Target, Pseudomonas immunity protein 50 of a polymorphic toxin system: MKHWNDLDGTIFFNKLFKQPVEIGKAYIHSLRIENDNNDLGIGFDIPEFPECLPEKWKDKGYNACRIGLTCSEISDLKIINLPIREVFLITIKQENEYFFLAAKSKNASIEFKTRWLSLSGPSVYMNCPGPEDYDWSDEI

Starting binder, a nanobody (VHH): QVQLQESGGGLVQAGGSLRLSCAVSGIDVGETLNYWYRQAPGKQRELVAIISQEGGTQYADSAKGRFTISRDNTKNTVYLQMDNLKPEDTAVYYCNAKLFYLSYWGQGTQVTVSS

A model of the two together, with the target as the first chain:
């Protein structure tokens, strides 16, 4: 898969950007694992910011964009060296009825297989970076 | 506070029908992904059905053709219609709502299908 726009759940997302948004860099701010039902949620920032803002978001000083992924019927989950404040490179490959997600940073990784994959968002907020925060220009 | 509450479970003969309801408060179900899961004793919890924000539905193979998930946004309620029930459908059924990366659960309702 090449663009976030290619996922299910993207009708609202598609309205907010003039061009398709490539899957690539992300900062993972939250990870939810539900072991009872093999479900995984990822919350992350992307470096892109919506160009076609709804009225309620205009002129508020918002500078950061978040999306979520809901992954159902996951398997083969591997997590190395989390938590970490680094930029990840996200890849999603679709094969038959399944998706293979990999998120890799300089020092960390997340990999898993999922049957169902849905995008939520985006949402926007005012980010105030601290001294230990990631930089979108960081080497991966 | 977000709360989900299932109802409509019970004992039913094989071949019968039940309709489960999931009443939701604290969030708008129209903005969520909604799920039904089930868990039989000694088995893993399994996905039964999904309804998207847009109303698209997906079903586990065991449920296709017999179960129907639906949502009423004005009542803020999610439903599972279960037809042609079989003893292997006996389980605790849970509703679940996801908003972004967040996940909210009901307490579960027992469905028992006798042969």
């Amino acid at each position: 898969m090449k663009h976030w726009n290619d996922l299910d759940g993207t009708i609202f997302f598609n309205k907010l950007f003039k061009q398709p948004v490539e899957i690539g860099k992300a900062y993972i701010h939250s990870l939810r694992i539900e072991n009872d039902n093999n479900d995984l949620g990822i919350g992350f920032d992307i470096p892109e910011f919506p160009e076609c803002l709804p009225e309620k978001w205009k002129d508020k000083g918002y500078n950061a964009c978040r999306i979520g992924l809901t992954c159902s019927e996951i398997s083969d989950l591997k997590i190395i060296n989390l938590p970490i404040r680094e930029v990840f490179l996200i890849t999603i490959k679709q094969e038959n009825e399944y998706f293979f997600l990999a998120a890799k940073s300089k020092n960390a990784s997340i990999e898993f297989k999922t049957r169902w994959l849905s995008l939520s968002g985006p949402s926007v907020y005012m980010n105030c970076p601290g001294p230990e925060d990631y930089d979108w220009s960081d080497e991966i | 506070q977000v709360q989900l509450q299932e109802s409509g479970g019970g004992l039913v003969q094989a071949g019968g029908s039940l309709r489960l309801s999931c009443a939701v408060s604290g969030i708008d179900v129209g903005e969520t992904l909604n799920y039904w899961y089930r868990q039989a004793p000694g088995k893993q919890r399994e996905l039964v059905a999904i309804i998207s924000q847009e109303g698209g539905t997906q079903y586990a193979d065991s449920a296709k053709g017999r179960f129907t998930i639906s949502r009423d946004n004005t009542k803020n309620t999610v439903y599972l219609q279960m037809d042609n029930l079989k003893p292997e459908d006996t389980a605790v059924y849970y509703c679940n709502a996801k908003l972004f990366y967040l996940s909210y659960w009901g307490q579960g309702t027992q469905v028992t299908v006798s042969s």

The site lay mostly on the target's strands and adjoining loops. The binder's CDR3 met target R32, E34, D39 and the stretch from S120 to S123, while CDR1 touched T70 and S118, and CDR2 reached I11 and W116. Framework residues also leaned on target N37 and W116. Numbering is sequential along each chain and follows no antibody scheme.

Each candidate was made from, and compared with, the best design so far, called the parent. However plausible, all structures and binding effects here were computed, not measured.

The first candidate carried Y35F in CDR1, where the tyrosine only grazed target T70 and S72. With this swap in place, the binder was predicted to bind about as before, and the parent was kept. The phenylalanine grazed the same residues, suggesting that the hydroxyl contributed little in this pose.

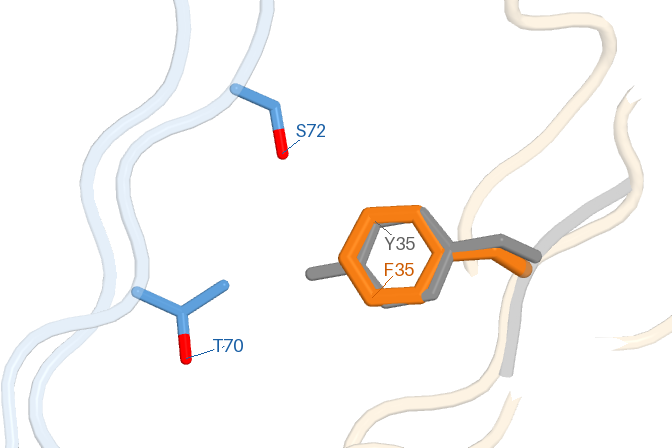
Y35F beside target T70 and S72, with the old side chain gray, the new one orange and target residues blue. Only one of the repeated predictions is pictured each time, with dashes for its possible hydrogen bonds; the discussion ignores those that don't recur across predictions.

The next candidate paired I50Y with Y101Q. Binder I50 had rested on target W116, while Y101 lay against H29 and G43 and made a backbone hydrogen bond to R32. The pair appeared detrimental to predicted binding. No reliable pose emerged, so contacts could not explain the loss.

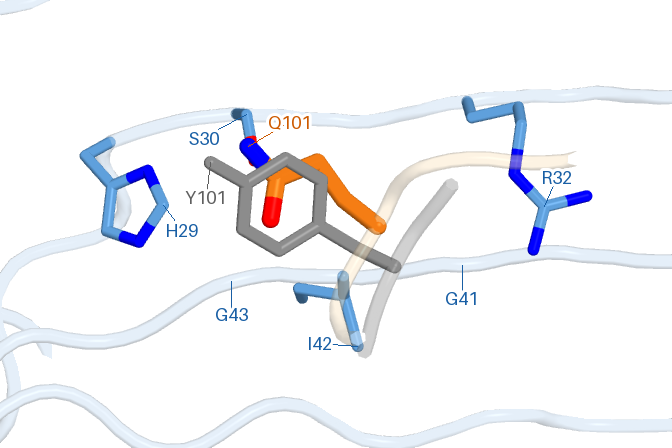
Y101Q near target H29, R32 and G43.

F100Y and Y101H changed neighbouring CDR3 rings. F100 had covered target S120, G121 and S123, with a backbone hydrogen bond to T70, and Y101 had met H29, R32 and G43. This variant was predicted to bind less tightly than the parent. Its placement was uncertain, and neither swap could be singled out.

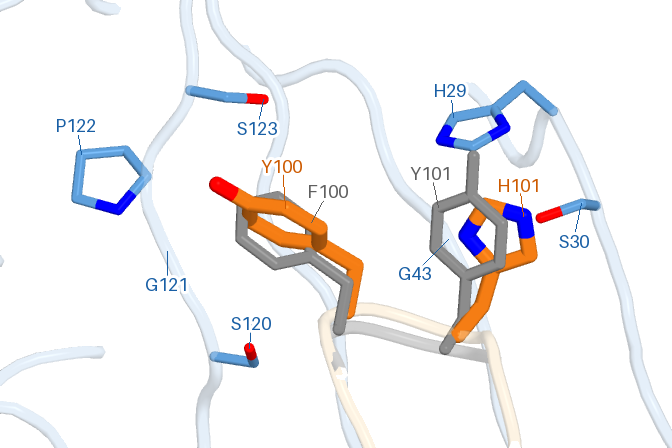
F100Y and Y101H with target H29, G43 and S120 to S123.

In CDR2, I50T and E54L replaced residues that touched target W116 and I11, respectively. Bearing both, the binder was expected to bind less strongly. It had no trustworthy pose from which to read a cause.

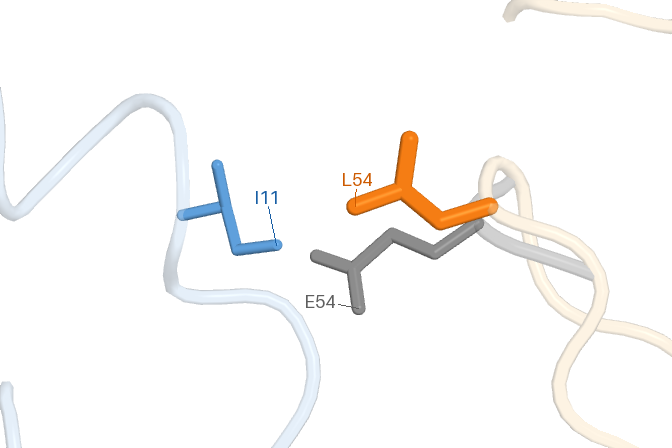
E54L beside target I11, with the variant laid onto the parent's pose.

L33Y came with S103D. Binder L33 had sat against target T70 and S118, while S103 touched R32 and hydrogen-bonded to E34. The computed result was weaker binding. The new contacts were unresolved, so repulsion between the aspartate and target E34, or crowding by the tyrosine, remained conjecture.

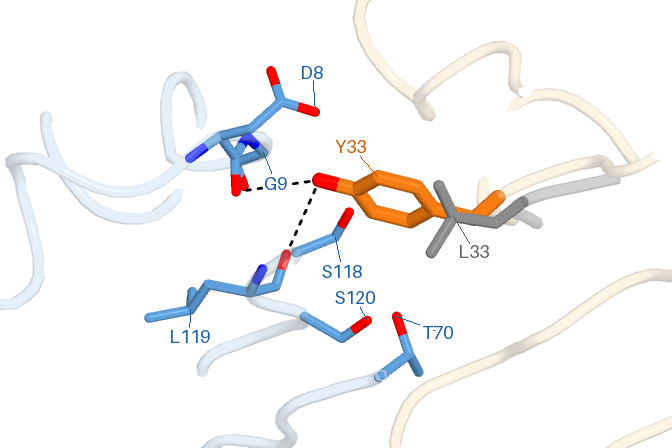
L33Y among target G9, T70, S118 and S120.

K98H altered the CDR3 lysine that formed a salt bridge with target D39 and leaned on T70. The change decreased the binder's predicted affinity. No dependable pose was found, but histidine, being shorter and mostly neutral, would probably sustain that bridge poorly.

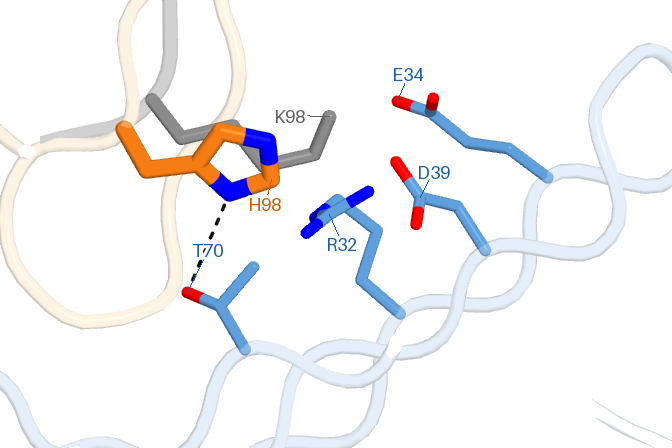
K98H with target R32, E34, D39 and T70.

Another candidate combined K98H with F100H, replacing both the partner of target D39 and the ring over S120, G121 and S123. Once these swaps were made, the binder was modelled as binding more loosely. The pose was again unsettled. Since K98H had lost on its own, the result said little about F100H.

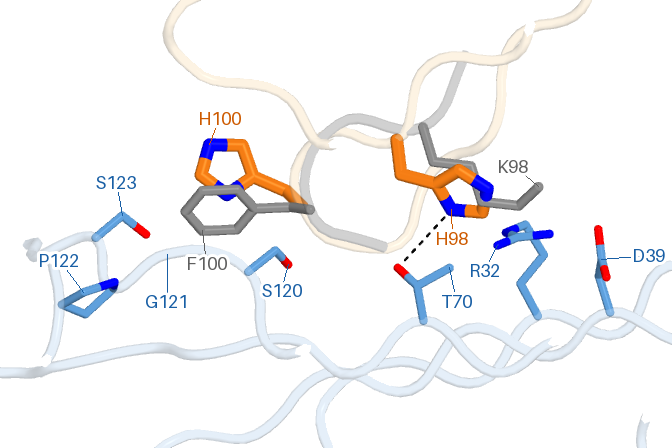
F100H and K98H near target D39, T70 and S120 to S123.

Y101E put an acid in place of the ring lying against target H29 and G43. It appeared beneficial to predicted binding, and this candidate became the parent. E101 kept the backbone hydrogen bond to target R32 and settled against S30, G41, I42 and G43, while binder W105 gained a hydrogen bond to target E34. A slimmer, flexible polar side chain may have fitted these strands better than the ring.

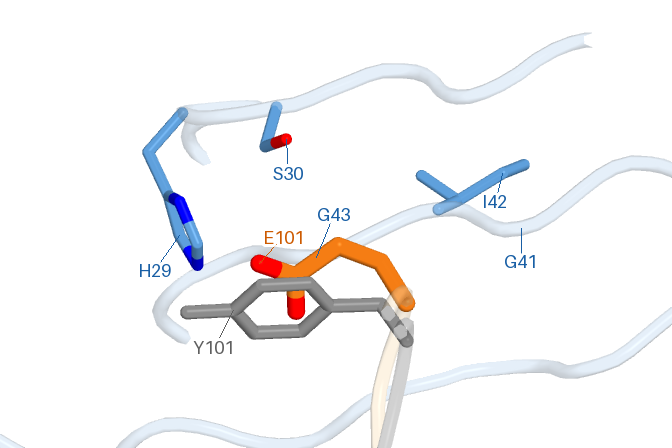
Y101E with target H29, S30 and G41 to G43.

I50W and Q53L followed. Binder I50 had contacted target W116, and Q53 had only brushed G9, L119 and S120. The variant was predicted to bind less tightly than its parent. W50 still met W116 and L53 remained peripheral. Binder E101 gained a hydrogen bond to target S30, but Y37 lost its bond to target N37 and R45 left D36. The greasier side chains apparently found little new surface to bury.

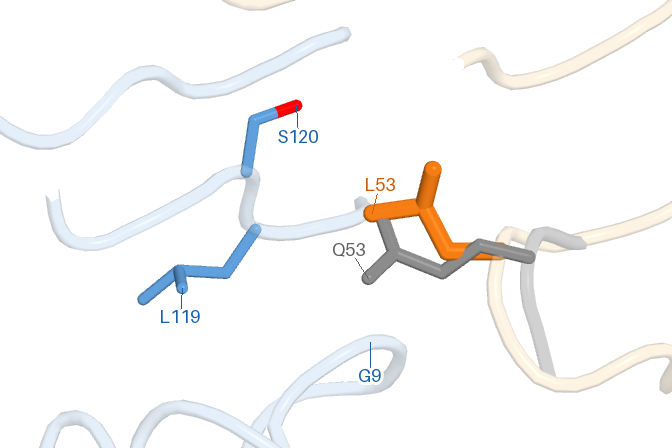
Q53L near target G9, L119 and S120.

E54L was then paired with Q58K. In the parent, E54 touched target G9 and I11 and hydrogen-bonded to the backbone of T10 and I11, while Q58 rested on W116. Bearing these swaps, the binder was expected to bind more strongly, and both were carried forward. L54 lay against target I11, F12 and K15, and K58 kept W116 while adding a salt bridge to D8. Binder Y35 gained a hydrogen bond to target T70, and Y37 traded its bond to N37 for one to S72. The new charge pair, the leucine's nonpolar contacts or both could have helped.

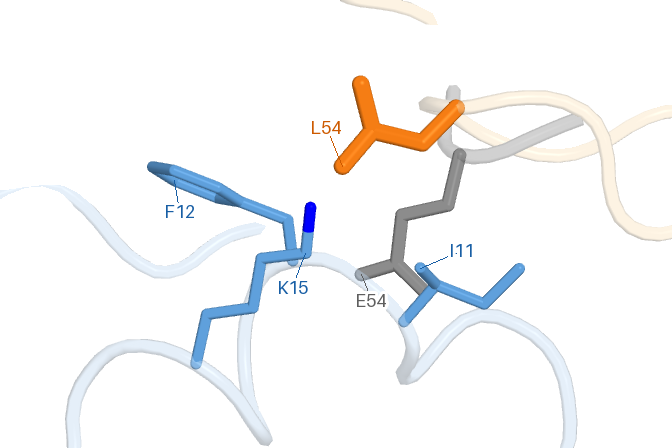
E54L with target I11, F12 and K15, the old binder laid onto the new pose.

L54F and E101V replaced the leucine on target I11, F12 and K15 and the glutamate that, in this parent, hydrogen-bonded to S30 and lay along G41 to G43. Computation gave far weaker binding. F54 touched target G9, I11 and F12, while V101 retained only I42 and the backbone bond to R32. The binder's hydrogen bonds from Y35 to T70 and Y37 to S72 also disappeared. Valine's short, nonpolar side chain was a plausible cause, though the swaps were not separated.

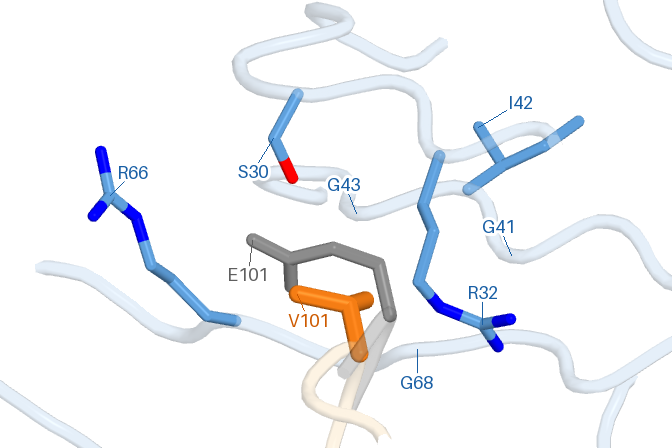
E101V among target S30, R32, G41 to G43 and R66.

S52L and L54D changed a serine that skimmed target G9 and the leucine on I11, F12 and K15. Together they increased predicted affinity, giving a new parent. L52 reached target D8, and D54 kept only I11. Binder L33 shifted from target S120 to T70 and Y37 gained a hydrogen bond to D39, although framework bonds to target N37 and E73 were lost. The added reach at 52 may have helped, and position 54 evidently did not have to be hydrophobic.

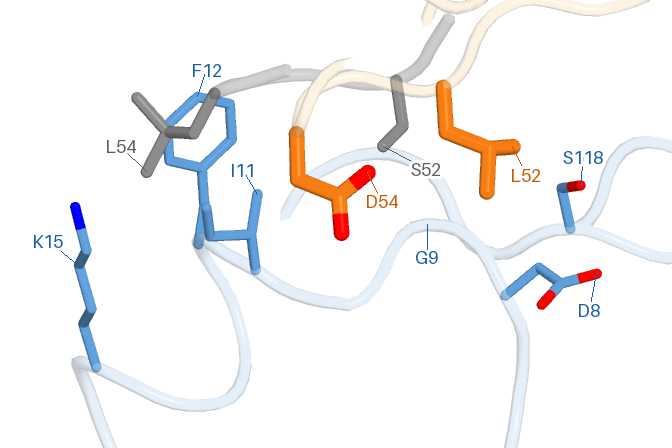
L54D and S52L with target D8, G9, I11, F12 and K15.

F100V was tried with L102V. Binder F100 by then covered target I67 and S120 to S123, with a backbone hydrogen bond to S120, whereas L102 hardly met R32. With both valines in place, the binder was predicted to bind far more loosely. V100 moved to target R32, G41, I42 and G68, V102 stayed marginal, and binder K98 came close to the like-charged target R32. Losing the broad ring probably unseated the loop, although F100V was not tested alone.

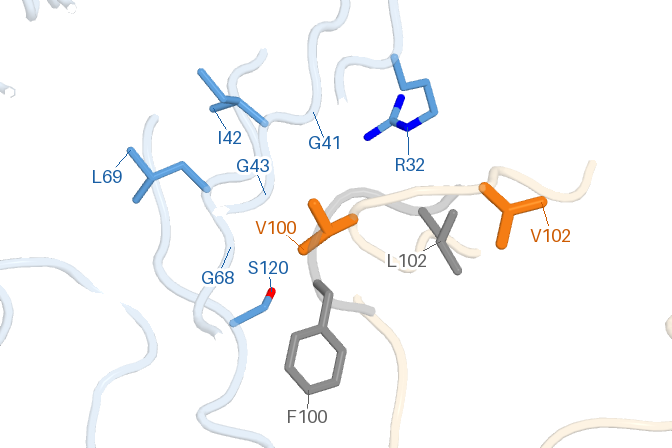
F100V and L102V near target R32, G41, I42, G68 and S120.

Q53T shortened a glutamine that, in this parent, hydrogen-bonded to the backbone of target G9 and L119 and touched G9 and F12. The swap appeared detrimental to computed binding. T53 made no lasting contact, and binder L33 slid from target T70 and S118 to S120. Threonine was presumably too short to reach those backbone groups.

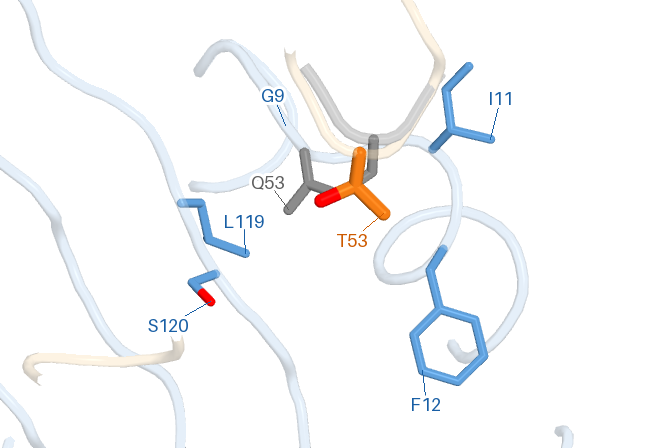
Q53T with target G9, F12 and L119.

K58M replaced the lysine that paired with target D8 and lay on W116. This variant was predicted to bind far less tightly than the parent. Methionine touched both residues but could form no salt bridge, and binder Y37 lost its bond to target S72. Because the two side chains are similar in size, the missing charge was the likely cause.

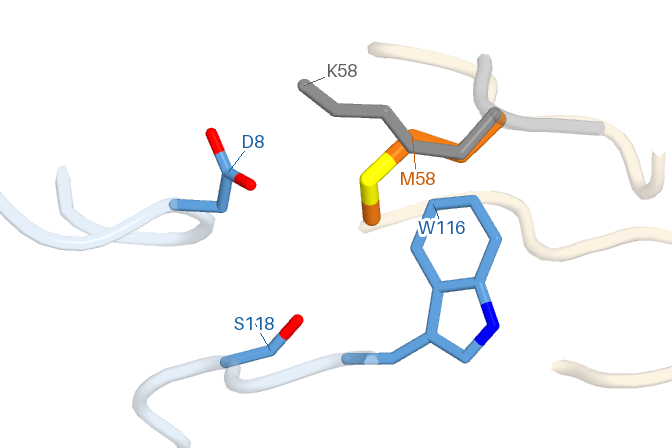
K58M beside target D8, W116 and S118.

L102D placed an acid where the leucine had made only glancing contact with target R32. Bearing it, the binder was expected to bind less strongly. D102 did form a salt bridge with R32, so the contacts did not explain the result. The cost of stripping water from the charges may have outweighed their attraction.

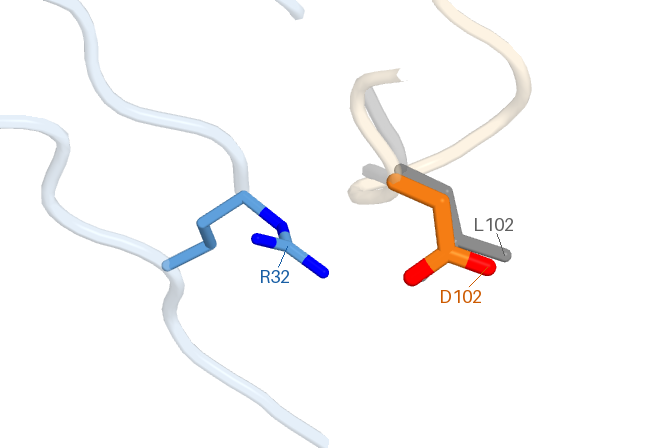
L102D beside target R32.

L33F and K58H changed the leucine on target T70 and S118 and the lysine on D8 and W116. Computed binding was weaker. F33 left T70 and lay on target G9 and S118 to S120, while binder Q53 lost its hold on G9. H58 kept W116 but offered D8 a hydrogen bond in place of the salt bridge. Either displacement of Q53 by the ring or the lost charge could have been responsible.

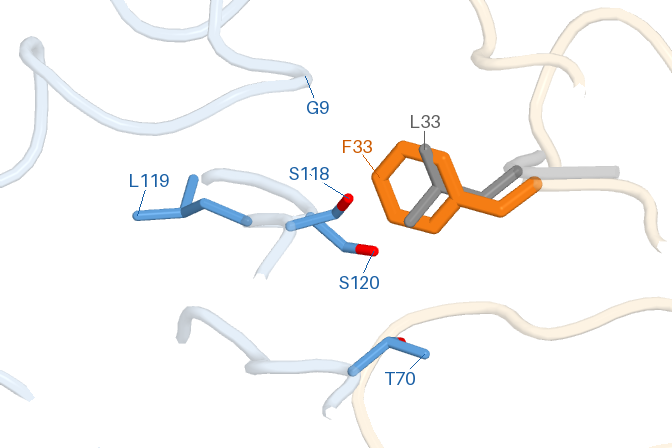
L33F among target G9, T70 and S118 to S120.

The best design overall carried S52L, E54D (by way of leucine), Q58K and Y101E. It was predicted to bind far better than the starting nanobody, with a confidently modelled interface.

Final binder: QVQLQESGGGLVQAGGSLRLSCAVSGIDVGETLNYWYRQAPGKQRELVAIILQDGGTKYADSAKGRFTISRDNTKNTVYLQMDNLKPEDTAVYYCNAKLFELSYWGQGTQVTVSS

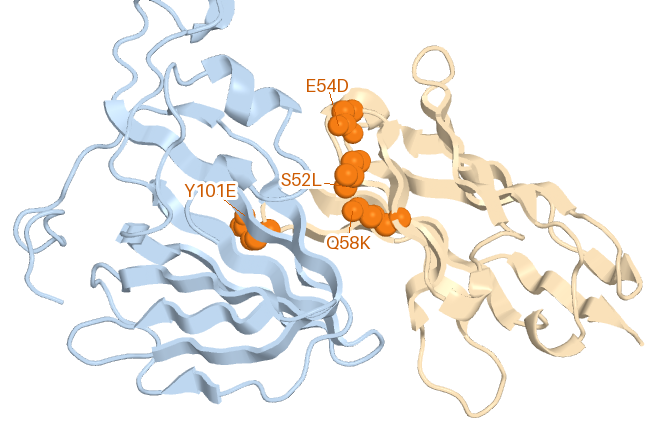
The whole final complex, with the target pale blue, the binder pale orange and side chains that differ from the start as orange spheres.

Taken together, the predictions favored a long, positive side chain at binder position 58, pairing with target D8 while lying on W116, and a lysine at 98 for target D39. In CDR3 they favored phenylalanine at 100 over target S120 to S123 and glutamate at 101 against S30 and G41 to G43. In CDR2 they favored glutamine at 53, long enough to reach the target backbone, and the combination of leucine at 52 with aspartate at 54. Around these, binder L33 rested on target T70 and S118, L47 and I50 flanked target W116, and binder Y35, Y37, S103 and W105 supplied hydrogen bonds.

The predictions argued against giving up the charge at 58 or 98, shortening 53, or adding an acid at 102 merely because target R32 was near. Valine at 100 or 101 and aromatic rings at 33 or 50 also looked best avoided, with less certainty, since each was tried only alongside another swap.